# Swapping Residues in a Nanobody Against a Pseudomonas Monooxygenase

The target is an antibiotic biosynthesis monooxygenase from Pseudomonas.

Target sequence: MIIPSAYCSTDADQPETPTHFALLIDIEVAPAQQPDIAERLGRYLEQLRELFHQAPGYLGAELRASEDGRHLLGCVHWRSREDWETTWDCGATRSELFSDSLLRLGARSIHFDSFLVAERLA

Starting nanobody, numbered sequentially rather than by an antibody scheme: QVQLQESGGGLVQAGGSLRLSCAASRSLDDSFMTNWYRQPPGMQRELVATIRGKGTTNYADSVKGRFTISRDRARNTVYLQMNSLKPEDTGVYYCNAIYFDPDELALITYWGQGTQVTVSS

Predicted complex (target, then binder):
């Protein structure tokens, strides 16, 4: 995972959205379980959207299913880490409970990572 | 299952105060987030104040410094103290409680019925 930090001369006149924060969730699943877990996670992400769409800083989410059936990749976008931490600081929705829920549904592993998005390149 | 009952709304003169109560049918422990919303006449519902399970609070800019959300755990009640009321604070005020259910991978939202607040000039 390498940010192309040496390339700084392009797009100087583009309208710039500031660097935003993205949370990545990589969920390993069995192929037979991928559709069911994806459906449940999709419904949960929609609930979060409904809860947060009036909160400052929520930018959206997407969920991708790998072609081999072994991964679900969720990405949730926030204007900043601070907006995410302020909004997400609910005891019931901390990542420990979320991870435990996925494991109970049959997920094999859950990996979180976070990013500051440097550029949007279309 | 949680039932929420709002009370304390009514008619009040501008500059006055009201305290809204949201009584829960069971204890709302640290796993719940509780919010107050309001719906002004002819407008969409908007978030007013939040209290999280660990006590952290947040307020809409329009009410900051005038409204205070608080919780009485012994009475299973969340309050909204509204001071320095303005006519634009008029609306139906709703409380809700949000619980993350790890068995279902879901948020469970419980709503009250709403209480009318009318601020006259």
């Amino acid at each position: 995972m390498i940010i192309p930090s040496a390339y700084c001369s392009t797009d100087a006149d583009q309208p710039e959205t500031p660097t935003h924060f993205a949370l990545l969730i990589d969920i390993e699943v069995a192929p037979a379980q991928q559709p069911d877990i994806a459906e449940r996670l999709g419904r949960y992400l929609e609930q979060l959207r409904e809860l947060f769409h009036q909160a400052p800083g929520y930018l959206g989410a997407e969920l991708r299913a790998s072609e081999d059936g072994r991964h679900l990749l969720g990405c949730v976008h926030w204007r900043s880490r601070e907006d995410w931490e302020t909004t997400w600081d609910c005891g019931a929705t901390r990542s420990e409970l979320f991870s435990d829920s996925l494991l109970r549904l049959g997920a094999r592993s859950i990996h979180f990572d976070s990013f500051l998005v440097a550029e949007r390149l279309a | 299952q949680v039932q929420l009952q709002e009370s304390g709304g009514g008619l009040v003169q501008a500059g006055g105060s009201l305290r809204l109560s949201c009584a829960a049918s069971r204890s709302l422990d640290d796993s719940f987030m509780t919010n107050w919303y309001r719906q002004p006449p002819g407008m969409q519902r908007e978030l007013v104040a939040t209290i999280r399970g660990k006590g952290t609070t947040n307020y809409a800019d329009s009410v900051k410094g005038r409204f205070t959300i608080s919780r009485d755990r012994a009475r299973n009640t969340v309050y909204l103290q509204m001071n320095s009321l303005k006519p634009e604070d008029t609306g139906v005020y709703y409380c809700n409680a949000i619980y993350f259910d790890p068995d279902e991978l879901a948020l469970i939202t419980y709503w009250g019925q709403g209480t009318q607040v009318t601020v006259s000039s």

Every structure and binding outcome here is predicted by computation, not measured.

## Mutant 1

Problem: Binder S31 in CDR1 has no stable contact, while R52 in CDR2 hydrogen-bonds to target T86's backbone and rests against target D89. Is S31→G + R52→K affinity-enhancing, affinity-reducing or neutral?

Solution: Neutral, by prediction, so the starting design remains the parent. G31 stays unengaged, and K52 keeps the hydrogen bond while touching target T86 and T87. Either long, positive side chain seems to serve.

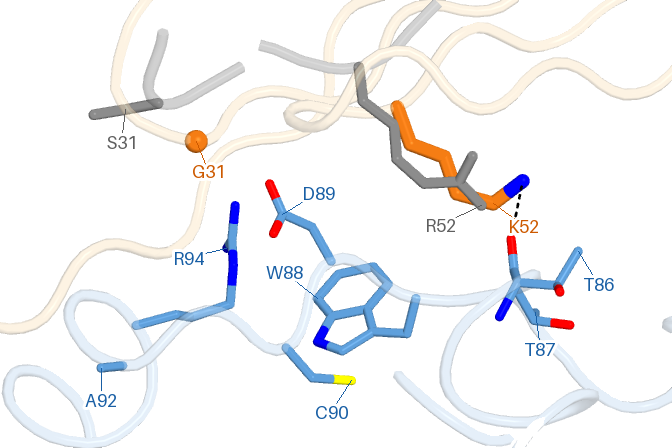
S31→G + R52→K near target T86, T87 and D89, with old side chains gray, new ones orange and target residues blue. These views use one predicted model apiece and draw its polar contacts as dashes; some don't hold up in repeat predictions, and the text doesn't count them.

## Mutant 2

Problem: In CDR3, P102 makes a backbone hydrogen bond to target S101, and L105 sits among target R40, L41, Y44, F98, S101 and L105. If we introduce P102→A + L105→W, should we expect improvement?

Solution: No, expect a decline. W105 also reaches target L102, but A102 makes little contact and the binder shifts. Despite new polar contacts, it loses M33's packing against target L51 and E104's salt bridge to target R40. Tryptophan may be too bulky here.

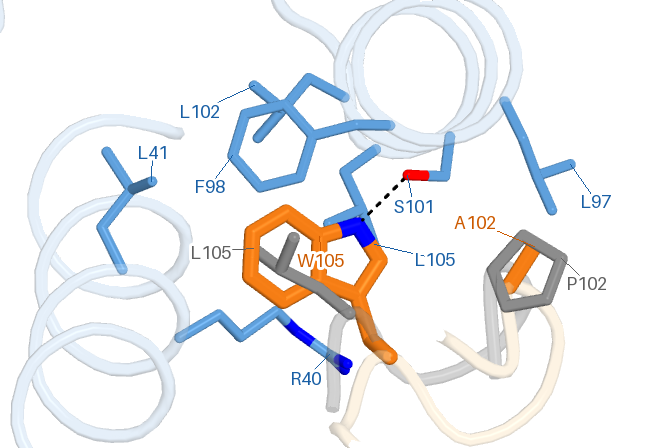
P102→A + L105→W near target R40, L41, F98 and S101.

## Mutant 3

Problem: CDR3's F100 lies against target Y44, L97 and F98, and binder P102 bonds to target S101. We need something at least as good as the parent. Does F100→W + P102→L clear that bar?

Solution: No, it is predicted to fall short. L102 keeps the bond and touches target L97, but W100 trades the phenylalanine's partners for target W88. The larger ring probably fits that hydrophobic patch poorly.

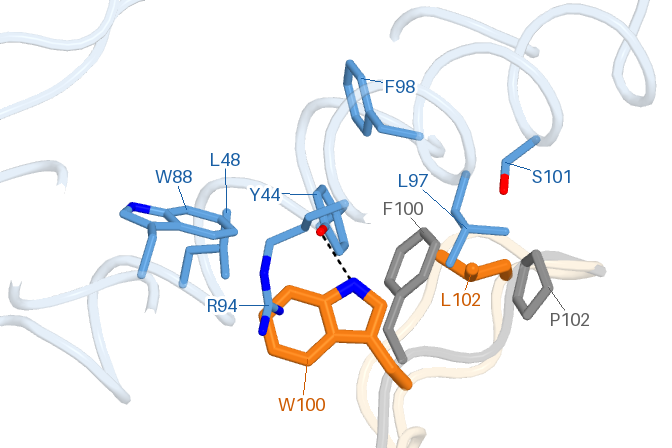
F100→W + P102→L near target Y44, W88, L97 and F98.

## Mutant 4

Problem: CDR1's D30 grazes target G91, and binder R52 contacts target T86 and D89. Might D30→Q + R52→F bind more poorly?

Solution: No; it is predicted to bind better and becomes the parent. F52 lies against target T87 in a shifted pose. Binder Q30 and D29 gain backbone hydrogen bonds to target R94, and binder F32 meets target W88. These gains may outweigh E104's lost salt bridge, though neither swap can be credited alone.

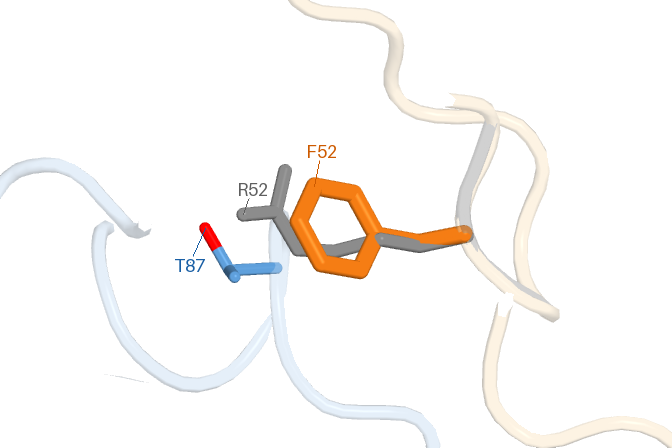
R52→F beside target T87, with the old binder laid onto the new pose.

## Mutant 5

Problem: CDR1's F32 touches target L51 and W88, and CDR2's K54 touches target D89. How would you classify the effect of F32→I + K54→G on affinity?

Solution: As enhancing, in the model, and both swaps are kept. I32 nestles against target F52, W88 and R94. G54 bonds backbone to backbone with target T87, as binder G55 and T56 now do with target T86. Glycine plausibly lets the loop approach closely enough to pair.

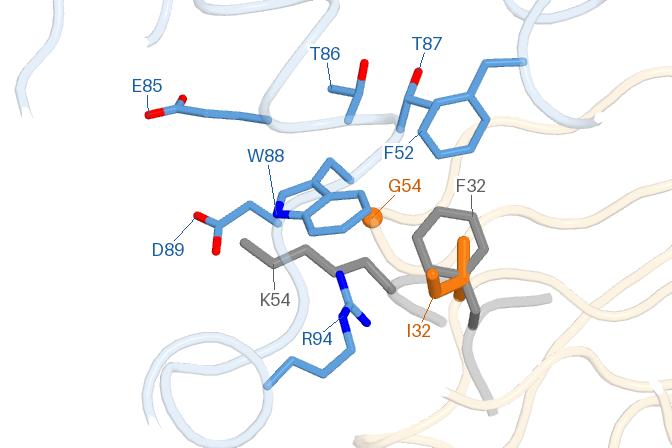
F32→I + K54→G near target F52, T87, W88 and R94.

## Mutant 6

Problem: Binder P102 touches target L97 and bonds to target S101 and R104, while CDR3's L107 lies along target Y44, Q47 and L48. Should we expect P102→F + L107→I to improve the binder?

Solution: No, expect a steep decline. F102 covers target L97 and F98, while binder F100 loses target L97. I107 exchanges target L48 for L51. The new ring may compete with F100, or branched isoleucine may fit the helix poorly.

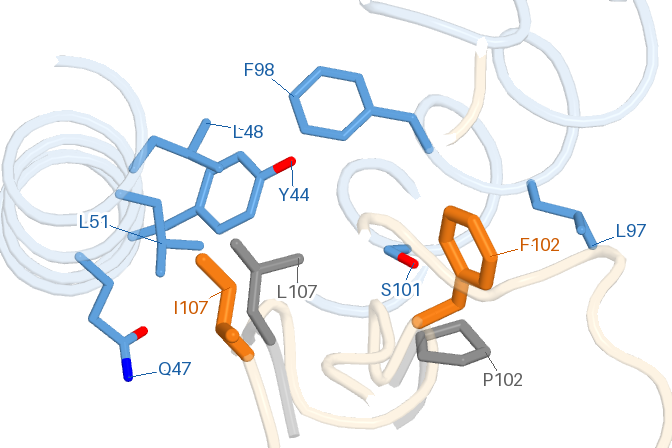
P102→F + L107→I near target L48, L51, L97 and F98.

## Mutant 7

Problem: Binder F100 and P102 share target L97, with F100 also against target Y44 and F98. Is F100→Y + P102→I at least as good as the parent?

Solution: Yes, it is predicted to match the parent, which stays. Y100 keeps the packing and hydrogen-bonds to target S101, and I102 retains a backbone bond there. Tyrosine apparently preserves the ring's fit, and proline seems dispensable.

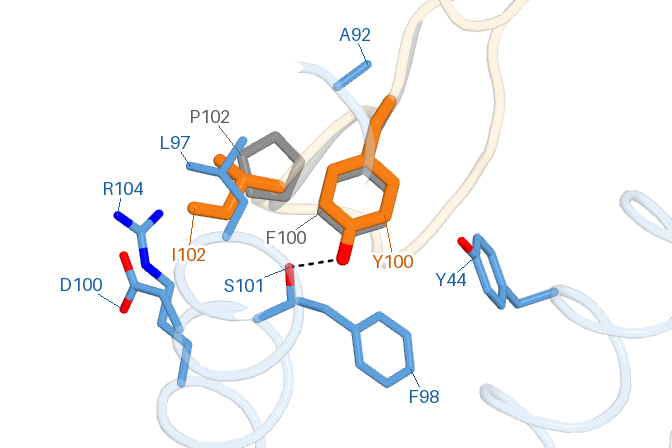
F100→Y + P102→I near target Y44, L97, F98 and S101.

## Mutant 8

Problem: CDR2's T56 touches target P56 and hydrogen-bonds to target T86, while binder L105 now touches target R40, F98 and L105. Might T56→L + L105→F weaken binding?

Solution: No; better binding is expected, and this becomes the parent. L56 keeps the backbone pairing and rests on target A55 and T86. F105 adds target L41, S101 and L102, suggesting a better-filled hydrophobic pocket, although either swap could carry the gain.

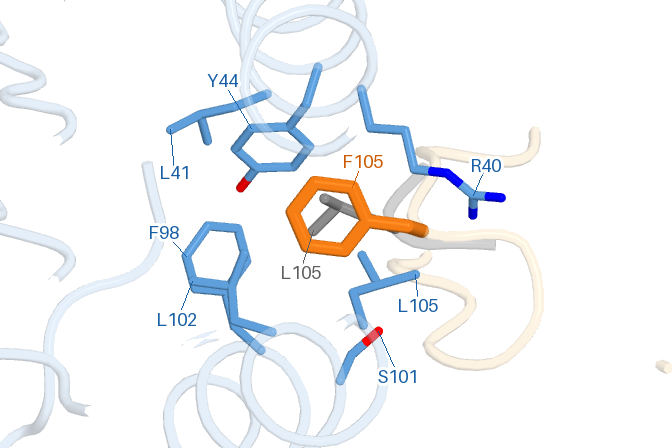
L105→F among target R40, L41, F98, S101, L102 and L105.

## Mutant 9

Problem: Binder F52 meets target F52, Q54, A55 and T87, and CDR2's G55 pairs with target T86's backbone. Is F52→K + G55→L enhancing, reducing or neutral for affinity?

Solution: Reducing, by prediction. K52 loses target Q54 and A55, and L55 touches target T86 without pairing. Both thinner packing and the missing hydrogen bond may contribute.

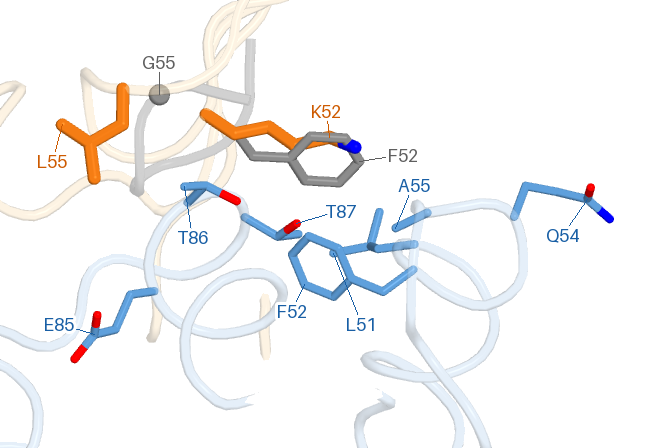
F52→K + G55→L near target F52, Q54, A55, T86 and T87.

## Mutant 10

Problem: Binder G54 pairs with target T87's backbone, and CDR3's A106 brushes target Q47. If we introduce G54→L + A106→G, should the binder improve?

Solution: No, a large decline is expected. G106 remains peripheral. L54 contacts target E85, T86 and D89, but both it and binder G53 lose their pairing with target T87, and binder D29 loses its bond to target R94. A side chain at 54 probably pries the loop away.

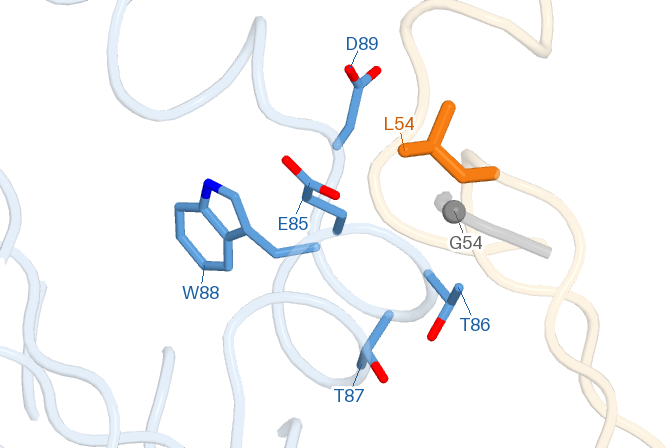
G54→L near target E85, T86, T87 and D89.

## Mutant 11

Problem: Binder F105 fills the pocket around target L41 and F98, and binder L107 lines target Y44, Q47 and L48. Does F105→Y + L107→E meet the parent's standard?

Solution: No, the prediction falls short. Y105 loses target R40 and L105. E107 loses target L48 but gains a hydrogen bond to target Y44 and a salt bridge to target R94. Burying polar groups may cost more than these bonds repay.

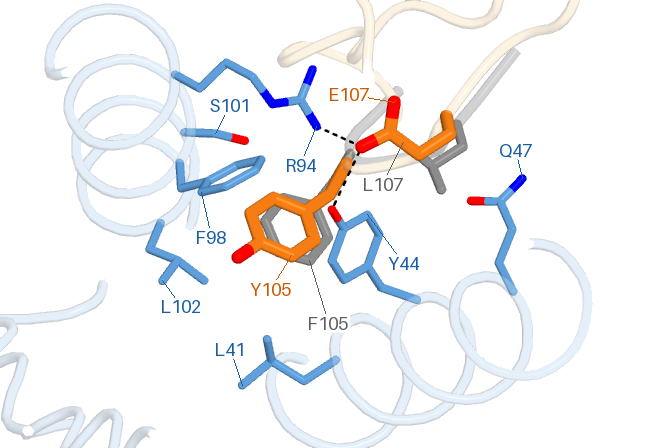
F105→Y + L107→E near target L41, Y44, R94 and F98.

## Mutant 12

Problem: Binder Q30 skims target T93 and R94, and binder F52 rests on target F52, Q54, A55 and T87. Might Q30→D + F52→Y bind more poorly?

Solution: No; similar binding is expected, and the parent stays. D30 remains marginal, and Y52 keeps the ring's contacts except target Q54. Either aromatic seems to suit this surface.

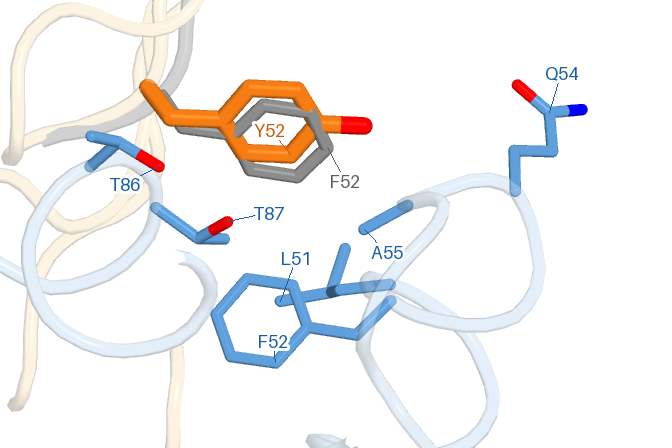
F52→Y near target F52, Q54, A55 and T87.

## Mutant 13

Problem: CDR1's D29 makes a backbone bond to target R94 but sits near the like-charged target D89. CDR2's G53 pairs with target T87. Does D29→L + G53→F enhance affinity, reduce it or leave it alone?

Solution: It reduces predicted affinity. F53 keeps the pairing and touches target D89 and R94, but L29 loses its bond, and framework R73 loses its salt bridge to target D89. Those losses may outweigh the relief from repulsion.

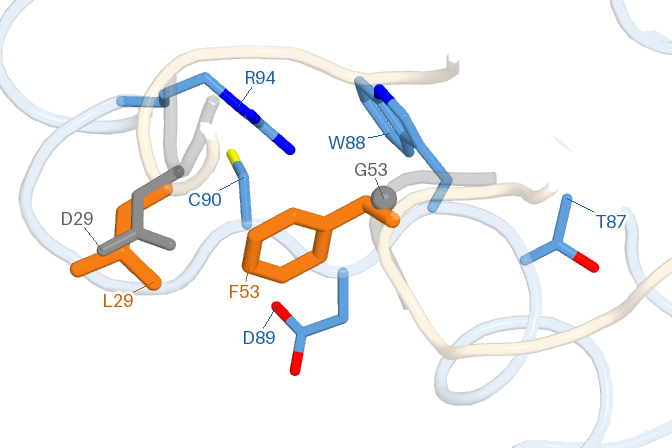
D29→L + G53→F near target T87, D89 and R94.

## Mutant 14

Problem: CDR1's R26 just reaches target L97, while binder F100 contacts target I2, Y44, L97, F98 and S101. Should we expect improvement from R26→K + F100→I?

Solution: No, expect a sharp decline. K26 has no lasting contact, and I100 retains only target L97 and F98. Since R26 is peripheral, losing the broad aromatic ring is the likelier cause.

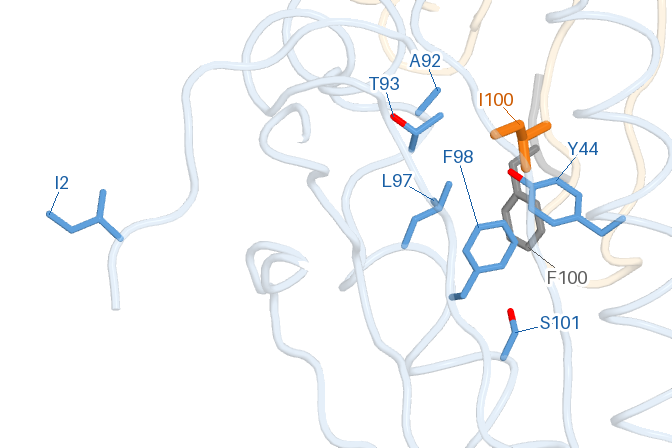
F100→I near target I2, Y44, L97, F98 and S101.

## Mutant 15

Problem: Binder Q30 grazes target T93 and R94, and binder G54 pairs with target T87. We want to match the parent or beat it. Does Q30→D + G54→R manage that?

Solution: No, it is predicted to fall short. D30 gains a backbone bond to target R94, and R54 forms a salt bridge with target D89, but binder positions 53 to 55 lose their backbone pairing. That pairing appears to matter more than the added attraction.

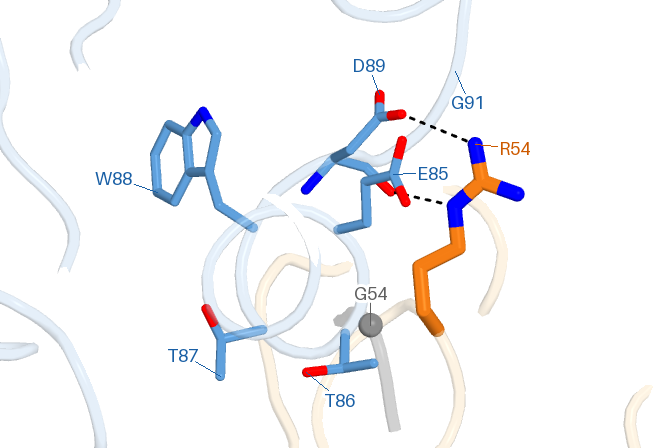
G54→R near target E85, T86, T87 and D89.

## What the target wants

The best design is mutant 8, predicted to bind far better than the start. It carries D30→Q + F32→I + R52→F + K54→G + T56→L + L105→F.

Final sequence: QVQLQESGGGLVQAGGSLRLSCAASRSLDQSIMTNWYRQPPGMQRELVATIFGGGLTNYADSVKGRFTISRDRARNTVYLQMNSLKPEDTGVYYCNAIYFDPDEFALITYWGQGTQVTVSS

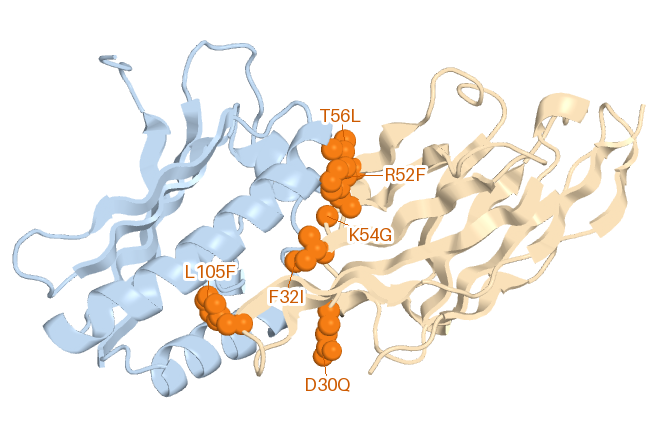
The final complex, with the target pale blue, the binder pale orange and side chains that differ from the start as orange spheres.

Because the swaps come in pairs, preferences at single positions are inferences. In CDR3, the predictions favor hydrophobic side chains fitted to the target's helices: phenylalanine or tyrosine at 100, phenylalanine at 105 and leucine at 107. In CDR2, they favor an aromatic at 52 and glycines at 53 to 55, pairing with the backbone of target T86 and T87. Binder I32 adds packing, while binder R73 and D103 form salt bridges with target D89 and R104, respectively.

The predictions disfavor tryptophan at binder 100 or 105, losing the ring at 100, polar replacements at 105 and 107, and a bulky side chain at 54, even one that brings a salt bridge.